Mutating a nanobody against RsfS

The target is ribosomal silencing factor RsfS from a Phycisphaerae bacterium.

Target sequence: MGRRAVKAKKDARLREAMTAGAVTRTARRGTSNAQQAAALRLAVDSARVLADDRCEDVLVLDLRGLSGFCDYFVIATGTSDRQMRATCEHVEDLAADRGEKPFSRAGMDGSSWLILDFVDVVVHVFDSEHRDYYELETLWGDAPRIEWQR

Starting nanobody, numbered sequentially along the chain: QVQLVESGGGLVQAGGSLRLSCAASGSFFIVLGMGWYRQAPGKERELVAAINAGGTIKYADSVKGRFTISRDNAKNTVYLQMNSLKPEDTAVYYCNFEFLLGSGRGISFQQYWGKGTPVTVSS

The predicted pose of the binder on its target:
């Protein structure tokens, strides 16, 4: 799947979201500087939690202007089912300290790909096999990477 | 809602060719993969060919060198060019799209299947 086809599909999903409820998510992203700053802080701090828990290849993608679905992806490679579940719980704890809960969660078979959806920030934790197979970050290869390390 | 529209099946003599197509329409977030499966009478559905979001292609051993999967990302369409057809290729062919959907209920992994396109290869 090429980058242009991904953009076209994101545009189609924005229209669906506008009729189903993701309009609320889009509107919330654009409503205040405080909300935008909070999303960035959550993305950066989530990446740091994942790295502290020994996830590999941690990155933060800035999708603003490229996606109507969310502002940031956080992507990491976990080392085991148990570690992946534990580090996702730690990200949820971080978010809860700020009064945020996942809007939704998803998981592919056996914790091969876990997703925490905070609306403005979407966290992806893969096992290495599925990270390599899907190459999710290449769908937004031109997206700026946000520095998250100290 | 996603709909899949398949076309291109039918009856063909051994050694002949067919081209199947499958277009996805509706609203979805990310296409994770697309492909073709087939099911002969009395057998389990089996993978024929698949292509993932990154462009990596897999083929069943039985079709390598004879079948070619391709896609048109602008049209969300996957194709299967089937050459040098054999009676063993007789089956109902199903397109499959794998999506990451985003909706008012959140993110989910979803697969959609076409209704199936019969292919009969006569000797």

All structures and binding effects here are computed rather than measured.

Introduced together, N52R, R105M and F109L are a large predicted setback for binding. In the starting nanobody, N52 in CDR2 hydrogen-bonds to the backbone of target Y133. In CDR3, R105 only grazes target F103 and S104, while F109 lies against target A106, G107, M108, W113 and I115. The mutant cannot be placed reliably, so its new contacts are unknown. The starting sequence remains the working design.

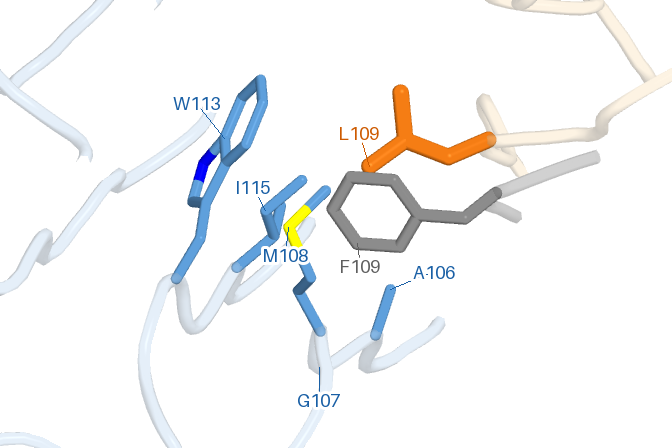
F109L overlaid on the earlier pose near target M108, W113 and I115, with the old side chain gray, the new one orange and target residues blue. Each close-up shows one of several predicted models, with close polar atoms joined by dashes; the text counts only contacts that most of the models share.

After F28S, N52R and R105M, modelled binding is much reduced. CDR1 position 28 goes from no stable contact to brushing target F69, R52 hydrogen-bonds to target Y133, and M105 stays peripheral. The nanobody shifts: its I30 and L100 reach target F69, but its E98 loses a hydrogen bond to target Y134, and L100 leaves target I115. Those losses may outweigh the gains.

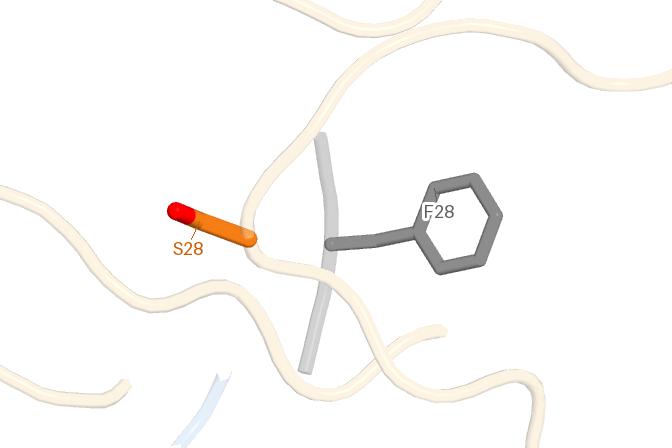
F28S, with the old binder overlaid on the new pose and no target residue near enough to draw.

Relative to the working design, F29E, G104L and G106L greatly weaken the predicted association. Binder F29 in CDR1 rests against target F69 and F73, an aromatic patch likely to be a poor home for a charge. The CDR3 glycines skim target F103, and leucines could restrict the loop's shape. With no dependable pose, both explanations are guesses.

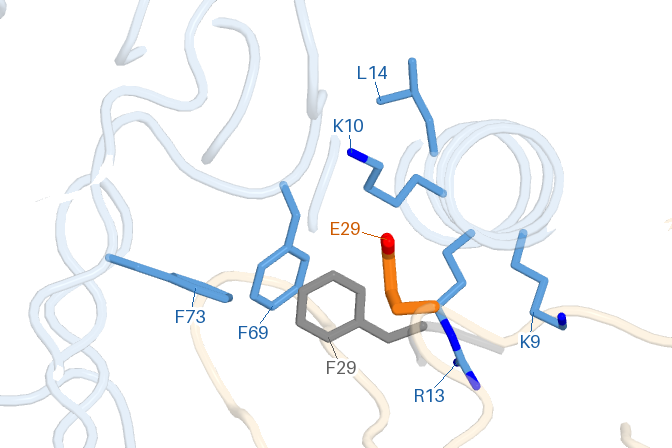
F29E overlaid on the earlier pose, near target R13, F69 and F73.

In the F29M, V31M and G55E mutant, predicted recognition is poorer. The pose moves, and M29 keeps target F69 but loses F73. Binder M31 reaches target M18, where valine had no steady partner, while CDR2 position 55 stays out of contact. The new packing apparently does not make up for what is lost.

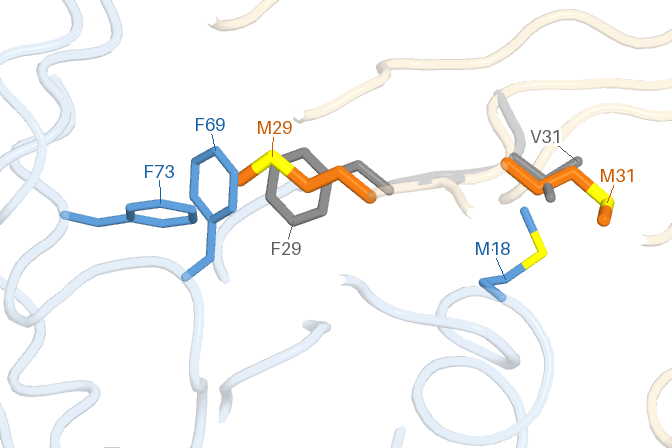
F29M and V31M near target M18, F69 and F73, with the old binder overlaid on the new pose.

With just N52R and R105M, predicted binding is far worse. R52 leans on target Y133 without the asparagine's backbone hydrogen bond, and M105 still makes only glancing contact. As the pose shifts, binder L100 leaves target I115, and binder F109 trades target A106 and G107 for Y134. The pair is enough for a large drop, though neither mutation is tested alone.

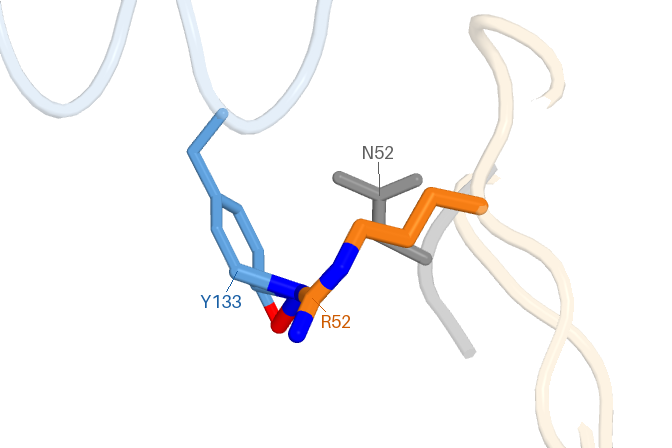
N52R beside target Y133.

The combination A53L, G106S and I107V is a major computed setback. Binder A53 and G106 touch the target only lightly, but I107 in CDR3 nestles among target F69, I115, D117 and V122, with a backbone hydrogen bond to target S104. Valine might underfill that site, or the larger residues might crowd their neighbors. No convincing pose emerges to tell these apart.

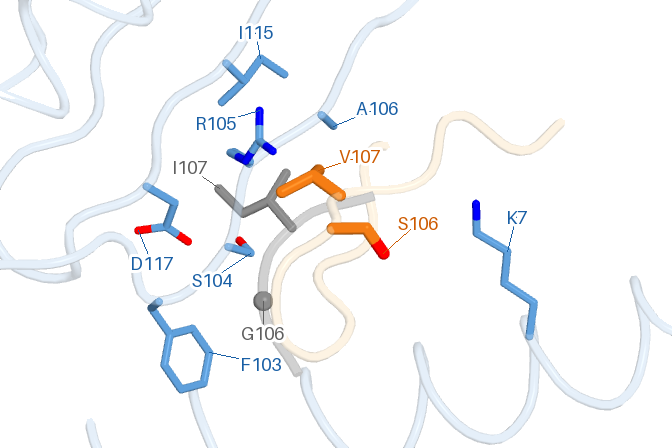
I107V and G106S near target F103, S104, I115 and D117.

Following V31W and L101Q, predicted binding is reduced. W31 gains contact with target M18, while CDR3 position 101 has no steady partner before or after. Binder L100 moves from target I115 to W113, and binder F109 lets go of target A106 and G107. Despite gains elsewhere, such as binder K58 against target Y133, the disturbed CDR3 packing may be the greater cost.

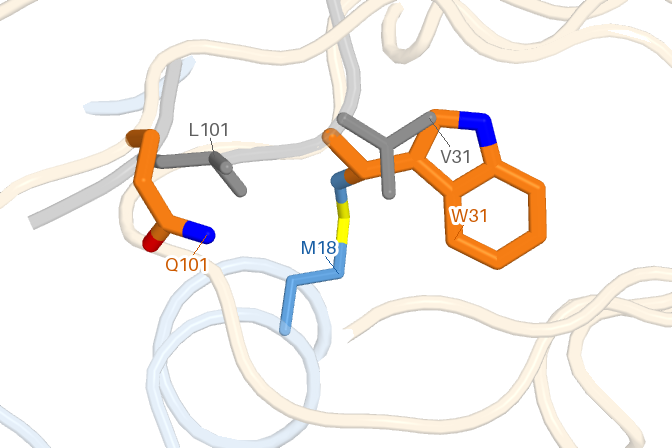
V31W and L101Q, with target M18 drawn and the old binder overlaid on the new pose.

Compared with the working design, F29I and L100F sharply weaken the modelled association. One removes a ring from target F69 and F73, and the other puts a ring where leucine meets target I115. Both retain hydrophobicity, so shape may be the problem, but the mutant has no trustworthy pose in which to check.

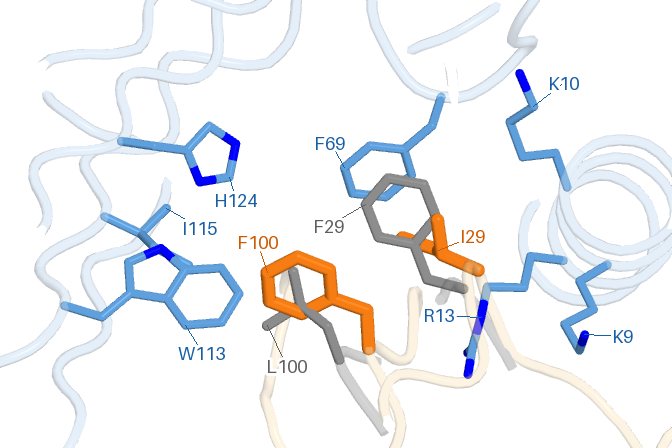
F29I and L100F overlaid on the earlier pose, near target F69, W113 and I115.

In the N52R and F109L mutant, predicted recognition is better, and this becomes the working design. R52 rests on target Y133 without the old hydrogen bond, and the smaller L109 keeps target M108 from the phenylalanine's broad footprint. The nanobody resettles, bringing its I30 onto target F69 and F73 and its F28 onto target T26. The gain may come from this CDR1 packing, although similar contacts did not rescue the F28S mutant, and the E98 hydrogen bond is again lost. The very first mutant differs from this one only by R105M, so that mutation appears costly in this background.

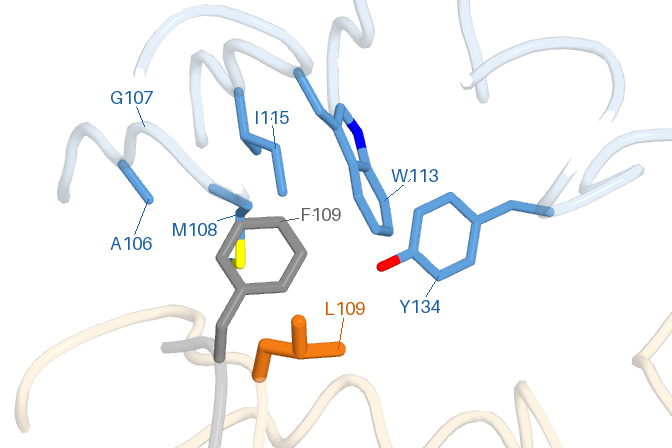
F109L near target M108, W113 and I115.

Under V31I and R52Y, predicted binding is much worse. I31 goes from brushing target L139 to packing on target M18 with a backbone hydrogen bond, and Y52 adds a hydrogen bond to target Y133. Binder E98 even regains target Y134. However, the pose shifts, pulling binder I107 off target I115 and binder F28 off target T26. The extra hydrogen bonds may not be worth that packing.

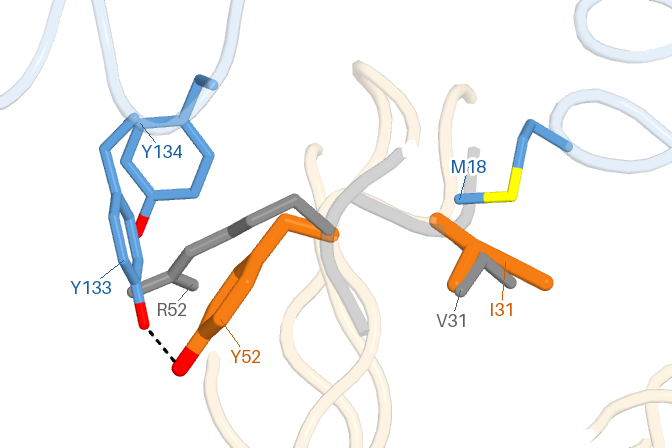
R52Y and V31I near target M18, Y133 and Y134, with the old binder overlaid on the new pose.

Introducing I30Y and G54R is a severe predicted setback. Binder I30 sits among target F69, F73 and W140, where a longer, hydroxyl-tipped ring may not fit. Binder G54 in CDR2 makes a backbone hydrogen bond to target E135, and arginine could disturb that geometry despite its complementary charge. The mutant's placement is too uncertain to assign blame.

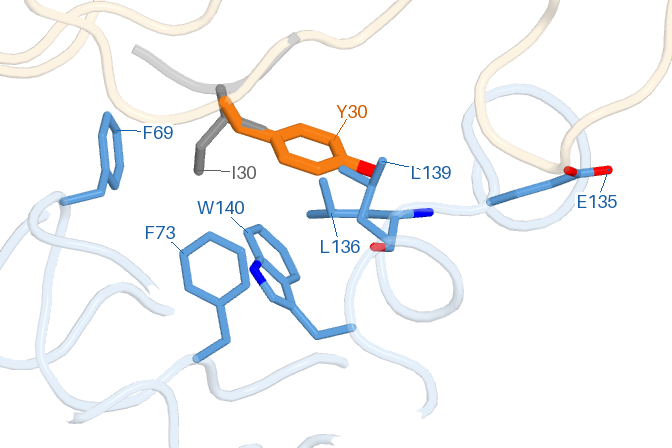
I30Y overlaid on the earlier pose, near target F69, F73 and W140.

After F28R, M34A and R105M, modelled binding is improved, and all three enter the working design. F28 lay against target T26, whereas R28 forms a salt bridge with target D117, packs on target F69 and hydrogen-bonds to its backbone. Arginine suits such a spot, with a greasy stem for the ring and a charged tip for the acid. Binder A34 and M105 have no stable contacts, and binder I107 loses target V122 as the pose adjusts. R28 is the likeliest contributor but is not isolated. R105M, costly earlier, is tolerated in this company.

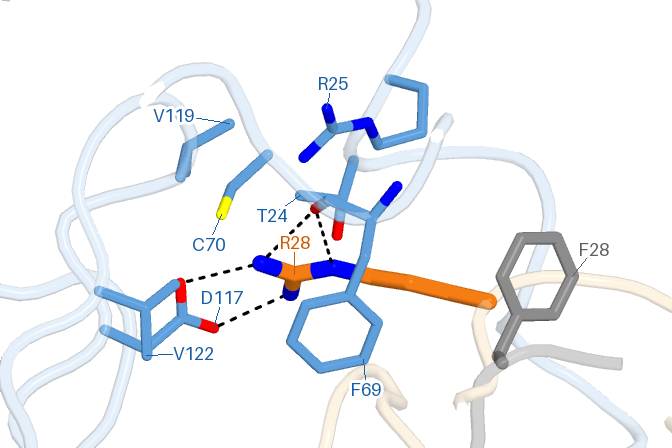
F28R near target F69, D117 and V119.

Relative to the working design, L100I, G106P and L109I greatly weaken the predicted association. In the shifted pose, I100 keeps target F69 and W113 but loses I115, and I109 keeps target W113 but loses M108. P106 merely grazes target F103 and S104. Isoleucine branches closer to the backbone than leucine, which may spoil the fit, and proline may constrain CDR3.

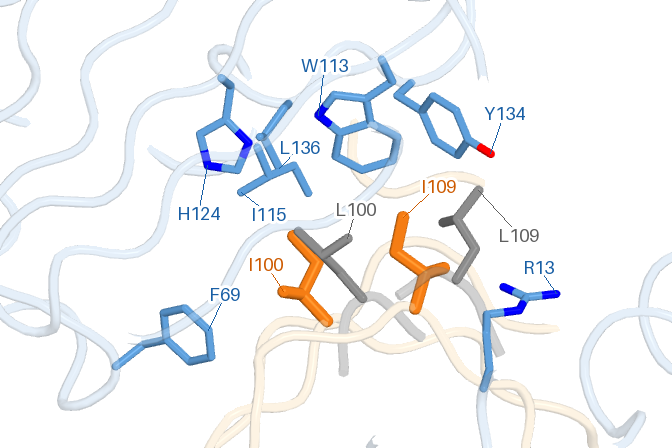
L100I and L109I near target F69, W113 and I115.

In the L32N, L100W and S108F mutant, computed recognition is far poorer. L32 in CDR1 lies against target W113 and Y134, rings that offer a polar asparagine little. Tryptophan could overfill the binder's L100 site against target F69, W113 and I115, and binder S108, which only brushes target M108, also grows considerably. No reliable pose is available to test these ideas.

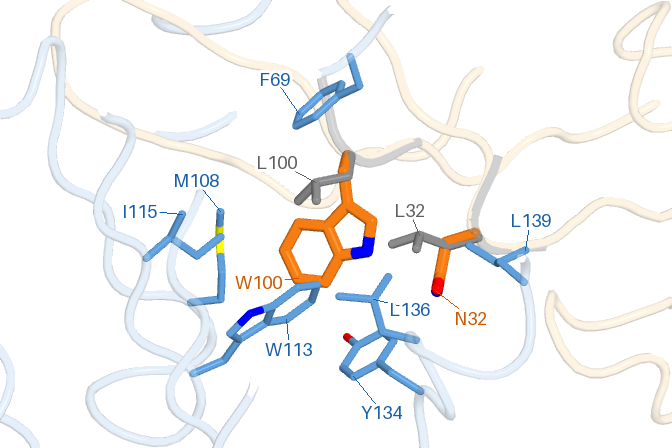
L100W and L32N overlaid on the earlier pose, near target F69, W113, I115 and Y134.

With R52Y, F99L and Q111E, predicted binding is better, and the mutations are kept. By now, R52 has a hydrogen bond to the backbone of target Y133 and a salt bridge with target E135. Y52 gives up both and rests against target R4, while CDR3 positions 99 and 111 stay out of contact. CDR2 resettles, so that binder A53 leaves target L139 for Y133 and Y134, and binder G54 forms a backbone-to-backbone hydrogen bond with Y134. That closer fit may explain the gain. R52Y also appeared in a much worse mutant, so its value seems to depend on the surrounding sequence.

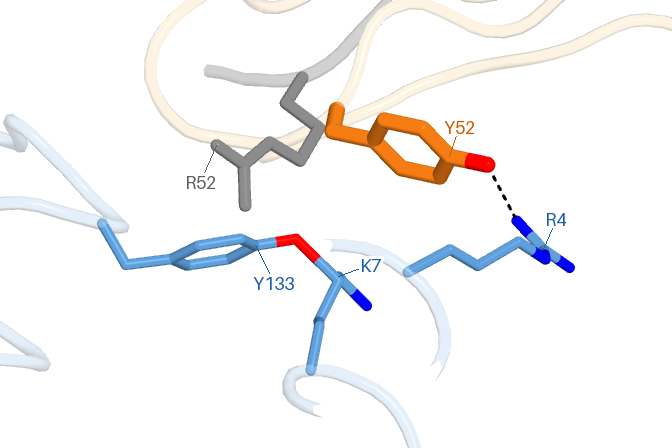
R52Y near target R4, K7 and Y133, with the old binder overlaid on the new pose.

This is the best design overall, with a confidently modelled interface and far better predicted binding than the start. It carries F28R, M34A, N52Y, F99L, R105M, F109L and Q111E.

Final sequence: QVQLVESGGGLVQAGGSLRLSCAASGSRFIVLGAGWYRQAPGKERELVAAIYAGGTIKYADSVKGRFTISRDNAKNTVYLQMNSLKPEDTAVYYCNFELLLGSGMGISLQEYWGKGTPVTVSS

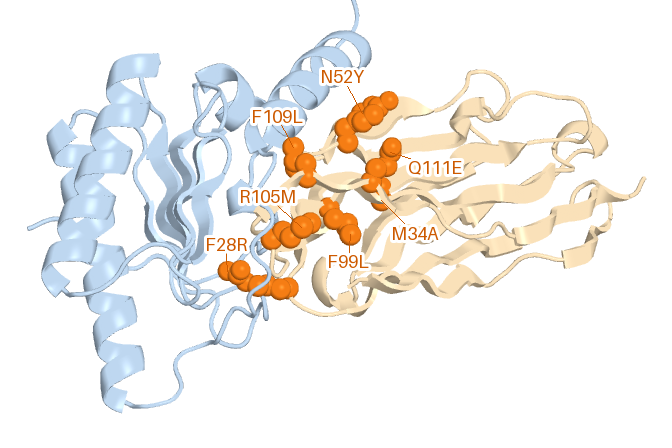
The whole final complex, with the target pale blue, the binder pale orange and side chains that differ from the start as orange spheres.

For this target, the predictions favor medium-sized aliphatic side chains against a largely aromatic surface. Binder I30 covers target F69, F73 and W140, and binder L32 covers W113 and Y134. In CDR3, L100 meets target F69 and W113, I107 meets F69, I115 and D117, and L109 meets W113. Beside this core, the models favor arginine at binder position 28, pairing with target D117 and the F69 backbone. In CDR2, the small A53 and G54 sit close to target Y133 and Y134, with binder Y52 against target R4.

The predictions argue against adding bulk or polarity to that core, and even against conservative swaps there. Every mutant that replaces binder L100 or G106 fares worse, as does every one that enlarges V31 to reach target M18. These mutations all came with others, so treat them as cautions rather than rules. Positions 52 and 105 are best judged in context, because the same substitution appears in both better and worse designs.